# Fitting a nanobody to a SecDF head subdomain

A loop methionine, with an aspartate and a tyrosine nearby, marks one end of the site studied here. The target is a Rhodothermales protein containing a SecDF P1 head subdomain, and the binder is a 124-residue nanobody. All structures and outcomes below are computed, not measured.

Target sequence: MPDPAPPPSPDVAPPTDVVLAGEGLVVTVGTESLRLGADAVRAVERIEDAYMGPTLAVVLTDAAAERFAEMTGANVGKQVVVTLDGGVLIALTVQGRITDGQLPVPVGPGGPEDLERRVREAVVAR

Starting nanobody: QVQLVESGGGLVQPGGSLRLSCAASGFTSFRPNMAWFRQAPGKEREGVSWLFSFSGSKTYVDSVKDRFTISRHNANNTVYLQMNMLKPEDTAIYYCAAARGLSTSPSEDAFDYWGQGTQVTVSS

Co-folded model of the target and the binder:
């Protein structure tokens, strides 16, 4: 059995085979992308992680969660890459099909409050 | 106000099956990492199975590998442990546990919320 995956890191370099994401908050798995706007996100919940610090859990609608499960199920071993306006926020290795319908975005205690605000604005965009 | 309530324990013969349930309430929209632990008489509590929500990882202690399956049904916010091919050494109180953080540590120290436990007894 593989060990549990390490916590996500926002400074991980983007994988070379990831399709460049466009404007807004976007999740990419392999060549598949999903915009995380008002149609895809039903909630954002701040959690305080002892290891990663402050983190936003981006909680998907049922439809987006089903799509994300399909994307991750087809791409085990590849990365889930979340971008904001083309800039990588986090990359995680897919350990299995992700059916819980949520993504973490660490926002860091030392980072600008602007990142959390920008993410919250992006998830309500149409 | 987080509550975890286990059910589904009981007495079963060796080779039998049980399905444990853990109903979670008091969480908002966030679906936490979940685990099952067990404590046999006279032994330390040990981890049995873990579901790590953000990575899709499901893990098991070696002694239950290929016999136990952890799952979550999002619609009813319930975590299950399907236990097949039960053995007398699986006799224990089984506890459901949850963590709000992103930690993928299997240690019980990583889990913030615990249920009351449900007894599983495997005897011939």
């Amino acid at each position: 059995m593989p060990d549990p995956a390490p916590p996500p890191s926002p400074d991980v370099a983007p994988p070379t085979d990831v399709v460049l994401a466009g404007e807004g908050l976007v999740v990419t798995v392999g060549t598949e992308s999903l915009r995380l706007g008002a149609d895809a996100v039903r909630a954002v919940e701040r959690i305080e992680d002892a290891y990663m610090g402050p983190t936003l859990a981006v909680v998907l609608t049922d439809a987006a969660a089903e799509r994300f499960a399909e994307m991750t199920g087809a791409n085990v071993g590849k990365q889930v890459v979340v971008t904001l306006d083309g800039g990588v926020l986090i990359a995680l290795t897919v350990q299995g099909r992700i059916t819980d319908g949520q993504l973490p975005v660490p926002v860091g205690p030392g980072g600008p409050e602007d990142l959390e605000r920008r993410v919250r604005e992006a998830v309500v965009a149409r | 106000q987080v509550q975890l309530v286990e059910s589904g324990g009981g007495l079963v013969q060796p080779g039998g099956s049980l399905r444990l349930s853990c109903a979670a309430s008091g969480f908002t929209s966030f679906r936490p990492n979940m685990a099952w632990f067990r404590q046999a008489p006279g032994k330390e509590r040990e981890g049995v199975s873990w579901l790590f929500s953000f990575s899709g990882s499901k893990t098991y202690v070696d002694s239950v590998k290929d016999r136990f399956t952890i799952s979550r049904h999002n619609a009813n916010n319930t975590v299950y442990l399907q236990m097949n091919m039960l053995k007398p050494e699986d006799t224990a109180i089984y506890y459901c546990a949850a963590a709000r953080g992103l930690s993928t540590s299997p240690s019980e120290d990583a889990f913030d919320y615990w249920g009351q436990g449900t007894q599983v007894t495997v005897s011939s």

Numbering is sequential along each chain, not by an antibody scheme. Every change is to the nanobody, and each mutant is built on and compared with the incumbent, the best design so far.

## Mutant 1

Nanobody Ser29 in CDR1 rests on target Val59, Ser55 in CDR2 pairs its backbone with target Gln95 and Gly96, and Ala99 in CDR3 has no steady contact. True or false: Ser29Thr, Ser55Thr and Ala99Gly together change binding very little.

False; predicted binding deteriorates sharply. No reliable pose emerges, so contacts cannot identify a cause.

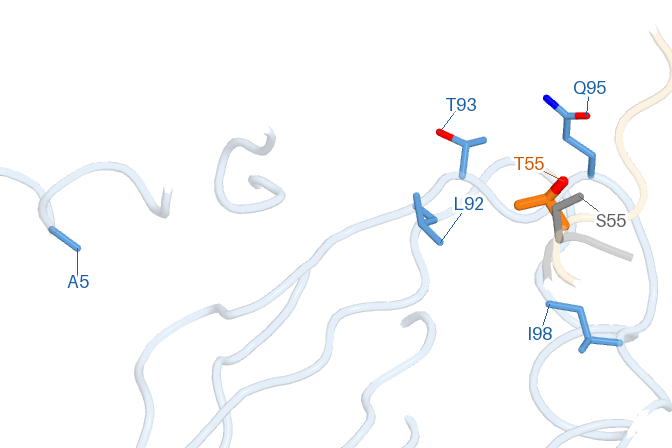
Ser55Thr near target Leu92, Thr93 and Gln95, with the old side chain gray, the new one orange and target residues blue. These views use one predicted model apiece and draw its polar contacts as dashes; only those that persist from model to model count as bonds in the text.

## Mutant 2

In CDR3, Arg100 grazes target Ile47, and the Ser103 backbone hydrogen-bonds to target Asp49. Do Arg100Lys and Ser103Arg compromise recognition?

Yes, severely, in the prediction. The binder's placement becomes uncertain. A long arginine might crowd the Asp49 loop despite its complementary charge.

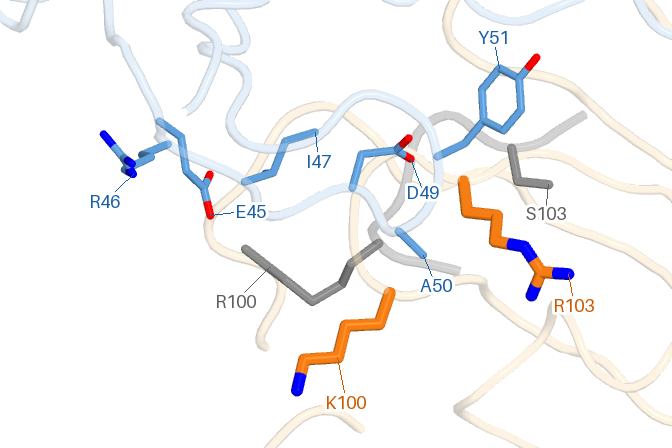
Arg100Lys and Ser103Arg, laid onto the incumbent's pose, near target Ile47, Asp49 and Tyr51.

## Mutant 3

Beside the backbone pairing at Ser55, nanobody Gly56 skims the target loop from Gln95 to Ile98. Might Ser55Arg with Gly56Leu be expected to bind more poorly?

Yes, much poorer binding is expected. No convincing complex forms, perhaps because bulky side chains keep the backbones apart.

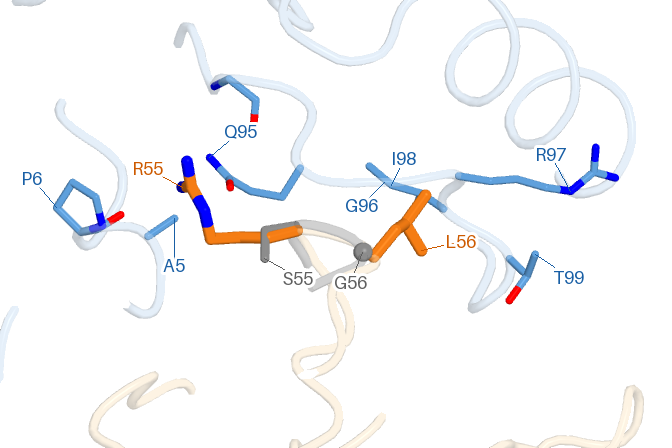
Ser55Arg and Gly56Leu, laid onto the incumbent's pose, beside target Gln95, Gly96 and Arg97.

## Mutant 4

Nanobody Arg100 only brushes target Ile47, and Thr104 has no regular partner. Is binding lost with Arg100His and Thr104Val?

Yes, predicted binding declines. His100 makes only glancing contacts, while Val104 reaches target Pro7. Nanobody Phe30 stops packing against target Glu45, which may outweigh that gain.

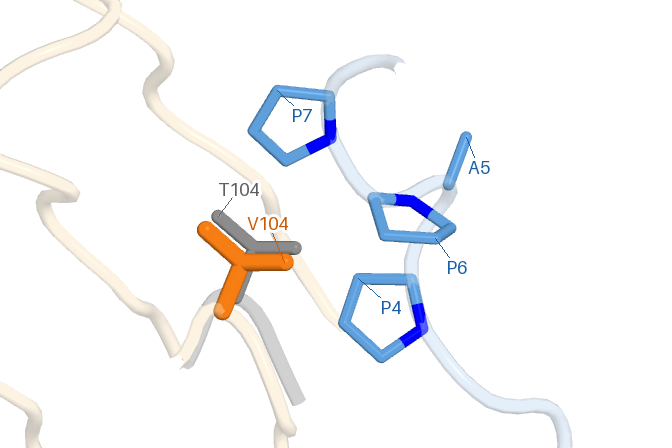
Thr104Val near target Pro6 and Pro7.

## Mutant 5

Nanobody Ser53 lies against target Asp100, Ser55 against target Gln95, and Pro106 has no lasting contact. True or false: Ser53Gly, Ser55Ala and Pro106Asp make little difference.

False; modelled binding is far weaker. The pose is unreliable. Gaining a glycine and losing a proline could loosen the binding loops.

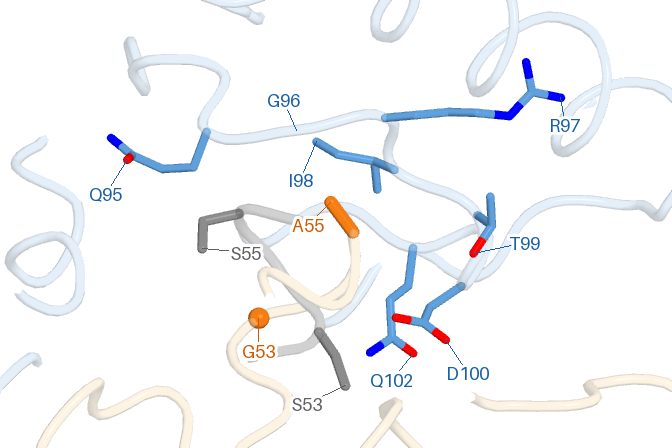
Ser55Ala and Ser53Gly, laid onto the incumbent's pose, near target Gln95 and Asp100.

## Mutant 6

Phe30 in CDR1 covers target Glu45, Ile47, Ala57 and Gln102, with a backbone hydrogen bond to Glu45. Gly101 in CDR3 grazes target Asp49. Do Phe30Tyr and Gly101His compromise recognition?

No, predicted recognition is about the same, and the incumbent stays. Tyr30 keeps most of the packing but loses Gln102 and the backbone bond. His101 meets Asp49 and nanobody Ser103 meets target Tyr51, so gains may offset losses.

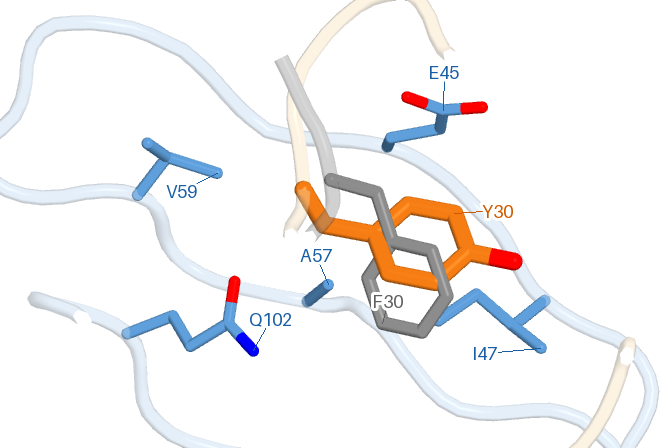
Phe30Tyr among target Glu45, Ile47 and Ala57.

## Mutant 7

Nanobody Phe52, Lys58 and Thr104 all lack steady target contacts. Might Phe52Leu, Lys58Thr and Thr104Val be expected to weaken binding?

Yes, a large loss is expected. No dependable pose remains, which the contacts do not explain. Phe52 could be supporting the binder's own loops.

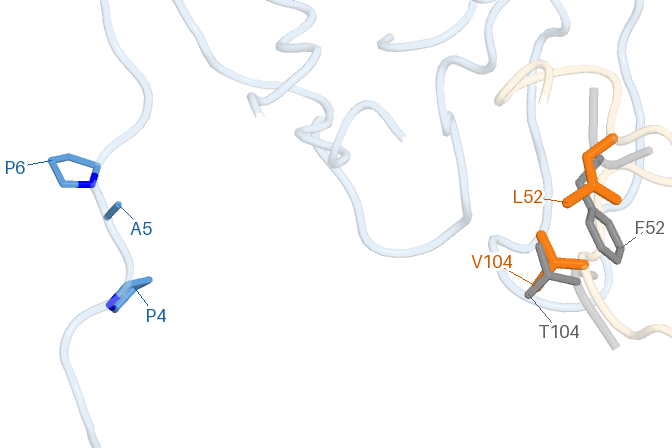
Thr104Val and Phe52Leu, with target Pro4, Ala5 and Pro6.

## Mutant 8

Nanobody Ser53 touches target Asp100, Phe54 lies across target Gln102, Leu103 and Pro104, and Thr104 has no steady partner. Is binding lost with Ser53Arg, Phe54Leu and Thr104Ile?

Yes, computed binding falls. Arg53 forms a salt bridge with Asp100, Leu54 touches target Leu92 and Pro104, and Ile104 reaches target Ser9 and Asp11. But the binder shifts, and its Arg31 leaves Asp100. The new contacts apparently fail to repay those displaced.

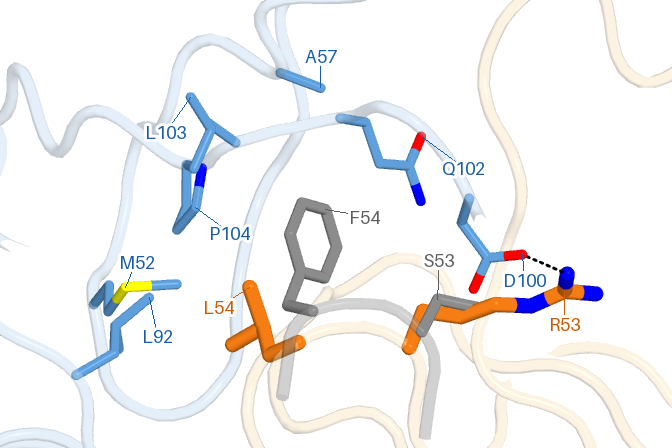
Phe54Leu and Ser53Arg near target Leu92, Asp100 and Pro104.

## Mutant 9

Nanobody Ser29 rests on target Val59, and Ser57 on target Gln95. True or false: Ser29His and Ser57Gly change binding very little.

False; predicted binding improves greatly, making this the incumbent. His29 keeps Val59, adds target Ala43, and hydrogen-bonds to target Arg42 and, through its backbone, Glu45. Gly57 barely reaches the target, while nanobody Ser55 gains a hydrogen bond to Gln95. Histidine's polar ring plausibly suits this charged strand, though glycine may also help CDR2 settle.

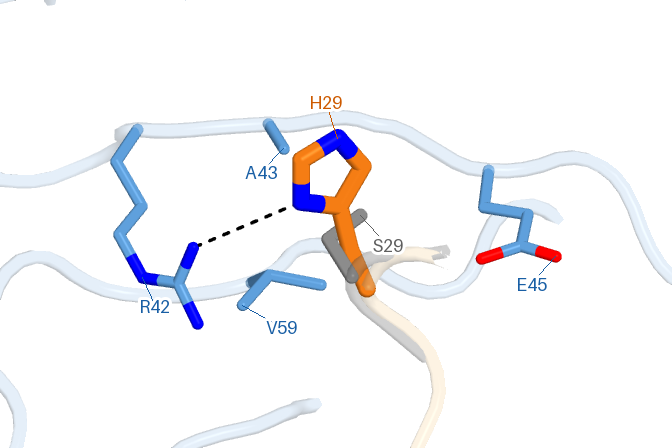
Ser29His among target Arg42, Ala43, Glu45 and Val59.

## Mutant 10

Nanobody Ser53 sits against target Asp100, and in this incumbent Arg100 forms a salt bridge with target Glu45. Do Ser53Thr and Arg100Tyr compromise recognition?

Yes, predicted recognition suffers. Thr53 hydrogen-bonds to target Asp100 and Gln102, while Tyr100 trades the salt bridge for packing on target Ile47. As with histidine earlier, a ring may fit position 100 poorly, but neither is tested alone.

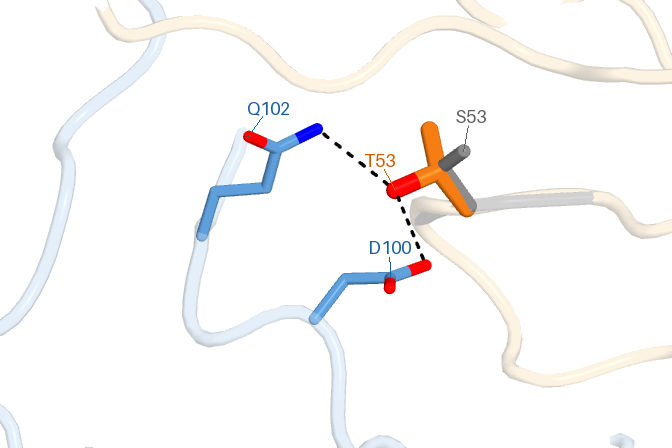
Ser53Thr beside target Asp100 and Gln102.

## Mutant 11

Nanobody Arg31 hydrogen-bonds to target Asp100 and Gln102, though it lies near the like-charged target Arg42. Leu102 in CDR3 contacts target Asp49, Met52 and Pro104. Might Arg31Trp with Leu102Ile be expected to bind more poorly?

Yes, far poorer binding is expected. No trustworthy pose emerges. Tryptophan may be too bulky for arginine's polar niche, or isoleucine's earlier branching may spoil the packing.

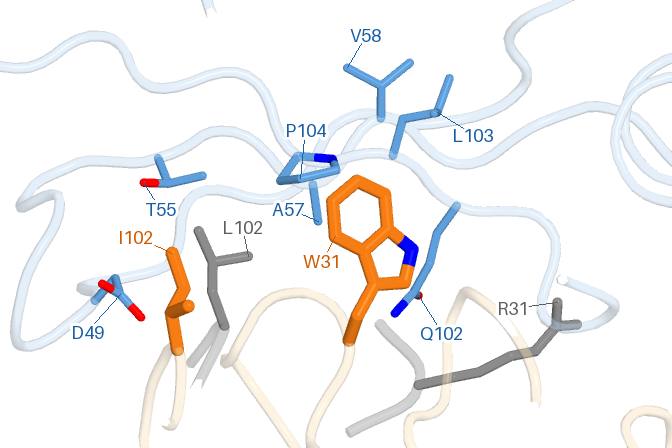
Leu102Ile and Arg31Trp, laid onto the incumbent's pose, near target Asp49, Gln102 and Pro104.

## Mutant 12

Nanobody His29 engages target Arg42, Ala43, Glu45 and Val59, while Thr104 touches target Pro10. Is binding lost with His29Phe and Thr104Ser?

Yes, predicted binding drops steeply. The complex cannot be placed with confidence. Phenylalanine lacks histidine's ring nitrogens, suggesting that this spot needs polarity, although the serine could share the blame.

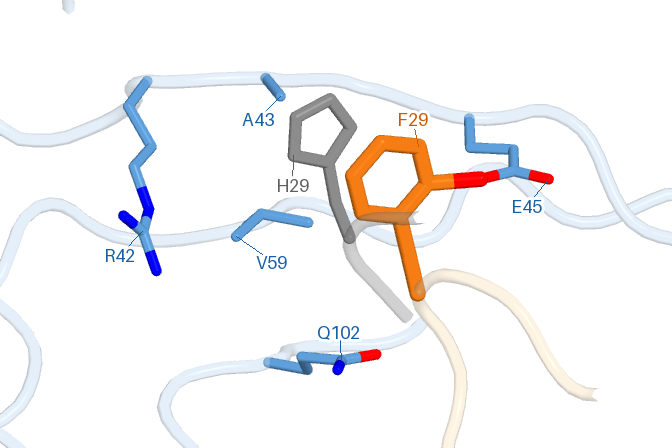
His29Phe near target Arg42, Ala43 and Glu45.

## Mutant 13

Nanobody Ser55 bonds to target Gln95 and Gly96, Arg100 pairs with target Glu45, and Thr104 touches target Pro10. True or false: Ser55Thr, Arg100Lys and Thr104Asp change binding very little.

False; modelled binding improves, and this becomes the incumbent. Thr55 preserves the backbone pairing, but Lys100 and Asp104 hardly touch the target. Nanobody Leu102 regains contact with target Ile47, while the salt bridge and the bond from His29 to target Arg42 disappear. The contacts do not explain the gain. Ser55Thr and Arg100Lys both appeared in much weaker predictions earlier, so context evidently matters.

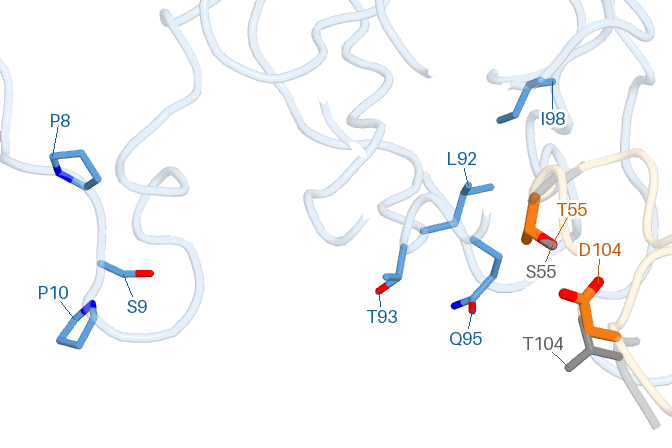
Ser55Thr and Thr104Asp, with target Pro10, Thr93 and Gln95.

## Mutant 14

Nanobody Leu102 nestles among target Ile47, Asp49, Met52 and Thr55, while Ser103 skims target Asp49 and Tyr51. Do Leu102Tyr and Ser103Asn compromise recognition?

Yes, recognition is predicted to weaken. Tyr102 leaves Ile47 but reaches target Ile90 and Pro104, and Asn103 leans on Tyr51. Nanobody Ser53 loses a hydrogen bond to target Gln102. Tyrosine's hydroxyl may be unwelcome in this largely nonpolar patch, or asparagine may fit poorly.

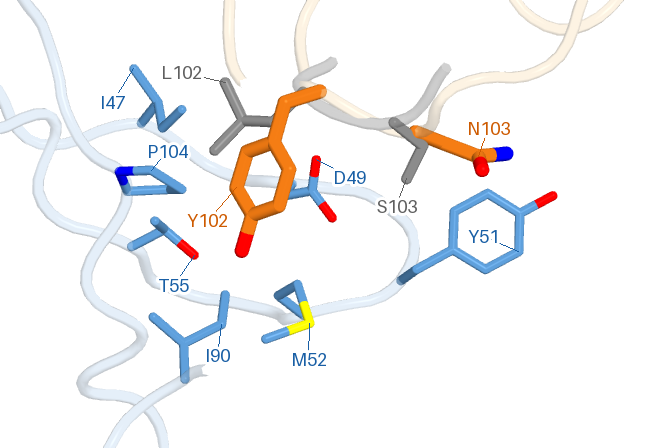
Leu102Tyr and Ser103Asn near target Asp49, Tyr51, Met52 and Ile90.

## Mutant 15

Nanobody Lys58 has no steady contact, and Leu102 occupies the patch around target Met52. Might Lys58Ile with Leu102Phe be expected to bind more poorly?

No; it should bind better, and it becomes the incumbent. Phe102 gives up target Ile47 but keeps Asp49, Met52 and Thr55 and adds Ile90, Pro104 and Pro106. Nanobody Ser103 hydrogen-bonds to Asp49, and Arg31 forms a salt bridge with target Asp100. A nonpolar ring probably fills the patch well, though Ile58, still without a steady partner, could help indirectly.

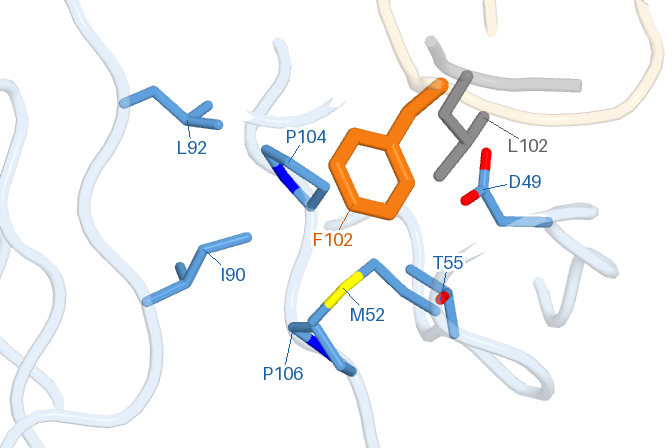
Leu102Phe among target Met52, Ile90, Pro104 and Pro106.

## Mutant 16

Nanobody His29 contacts target Ala43 and Glu45, Arg31 pairs with target Asp100, and Thr55 lies along target Gln95 and Gly96. Is binding lost with His29Ser, Arg31Lys and Thr55Gly?

Yes, predicted binding declines sharply. The pose shifts: Ser29 retreats to target Val59, Lys31 loses the salt bridge and sits near target Arg42, and Gly55 abandons the backbone pairing. Weakening several anchors together probably explains the loss.

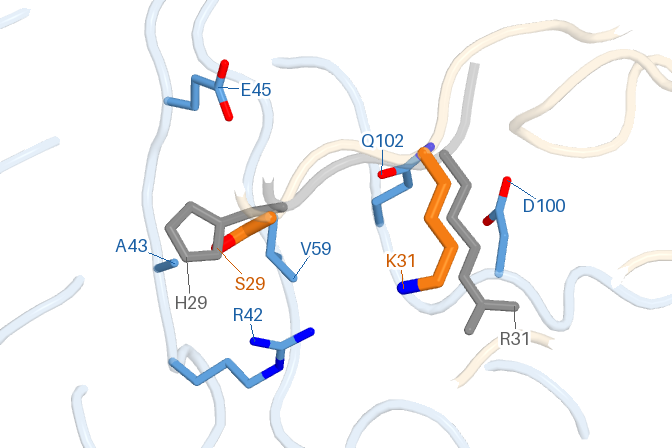
His29Ser and Arg31Lys near target Arg42, Glu45 and Asp100.

## What this target wants

The best design is mutant 15, predicted to bind far better than the start, with a confidently modelled interface. It carries Ser29His, Ser55Thr, Ser57Gly, Lys58Ile, Arg100Lys, Leu102Phe and Thr104Asp.

Final nanobody: QVQLVESGGGLVQPGGSLRLSCAASGFTHFRPNMAWFRQAPGKEREGVSWLFSFTGGITYVDSVKDRFTISRHNANNTVYLQMNMLKPEDTAIYYCAAAKGFSDSPSEDAFDYWGQGTQVTVSS

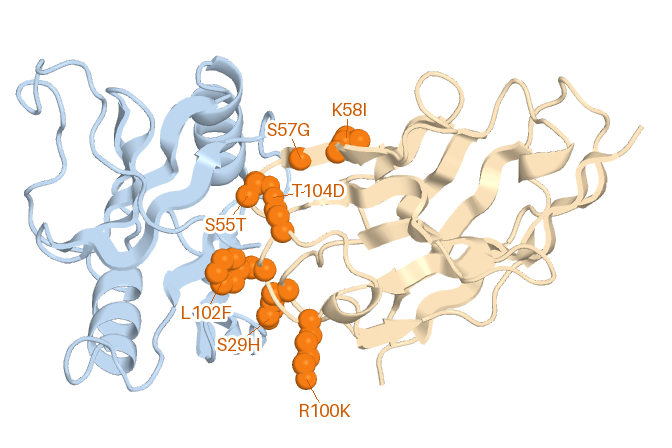
The final complex, with the target pale blue, the binder pale orange and changed side chains as orange spheres.

In CDR1, the predictions favor Thr28 and a polar ring, His29, beside target Glu45. They favor an aromatic at position 30 over target Ile47 and Ala57, and Arg31 facing target Asp100.

In CDR2, they favor a small Ser53 near target Asp100, Phe54 across target residues 102 to 104, and serine or threonine at 55, pairing its backbone with target Gln95 and Gly96. In CDR3, they favor nonpolar Phe102 between target Met52, Ile90 and Pro104, with Ser103 bonding to target Asp49.

They disfavor mutants with bulk at binder positions 53, 55, 56 or 103, rings at 100, phenylalanine at 29, or replacements for Arg31. Because changes always come in groups, these preferences remain inferences.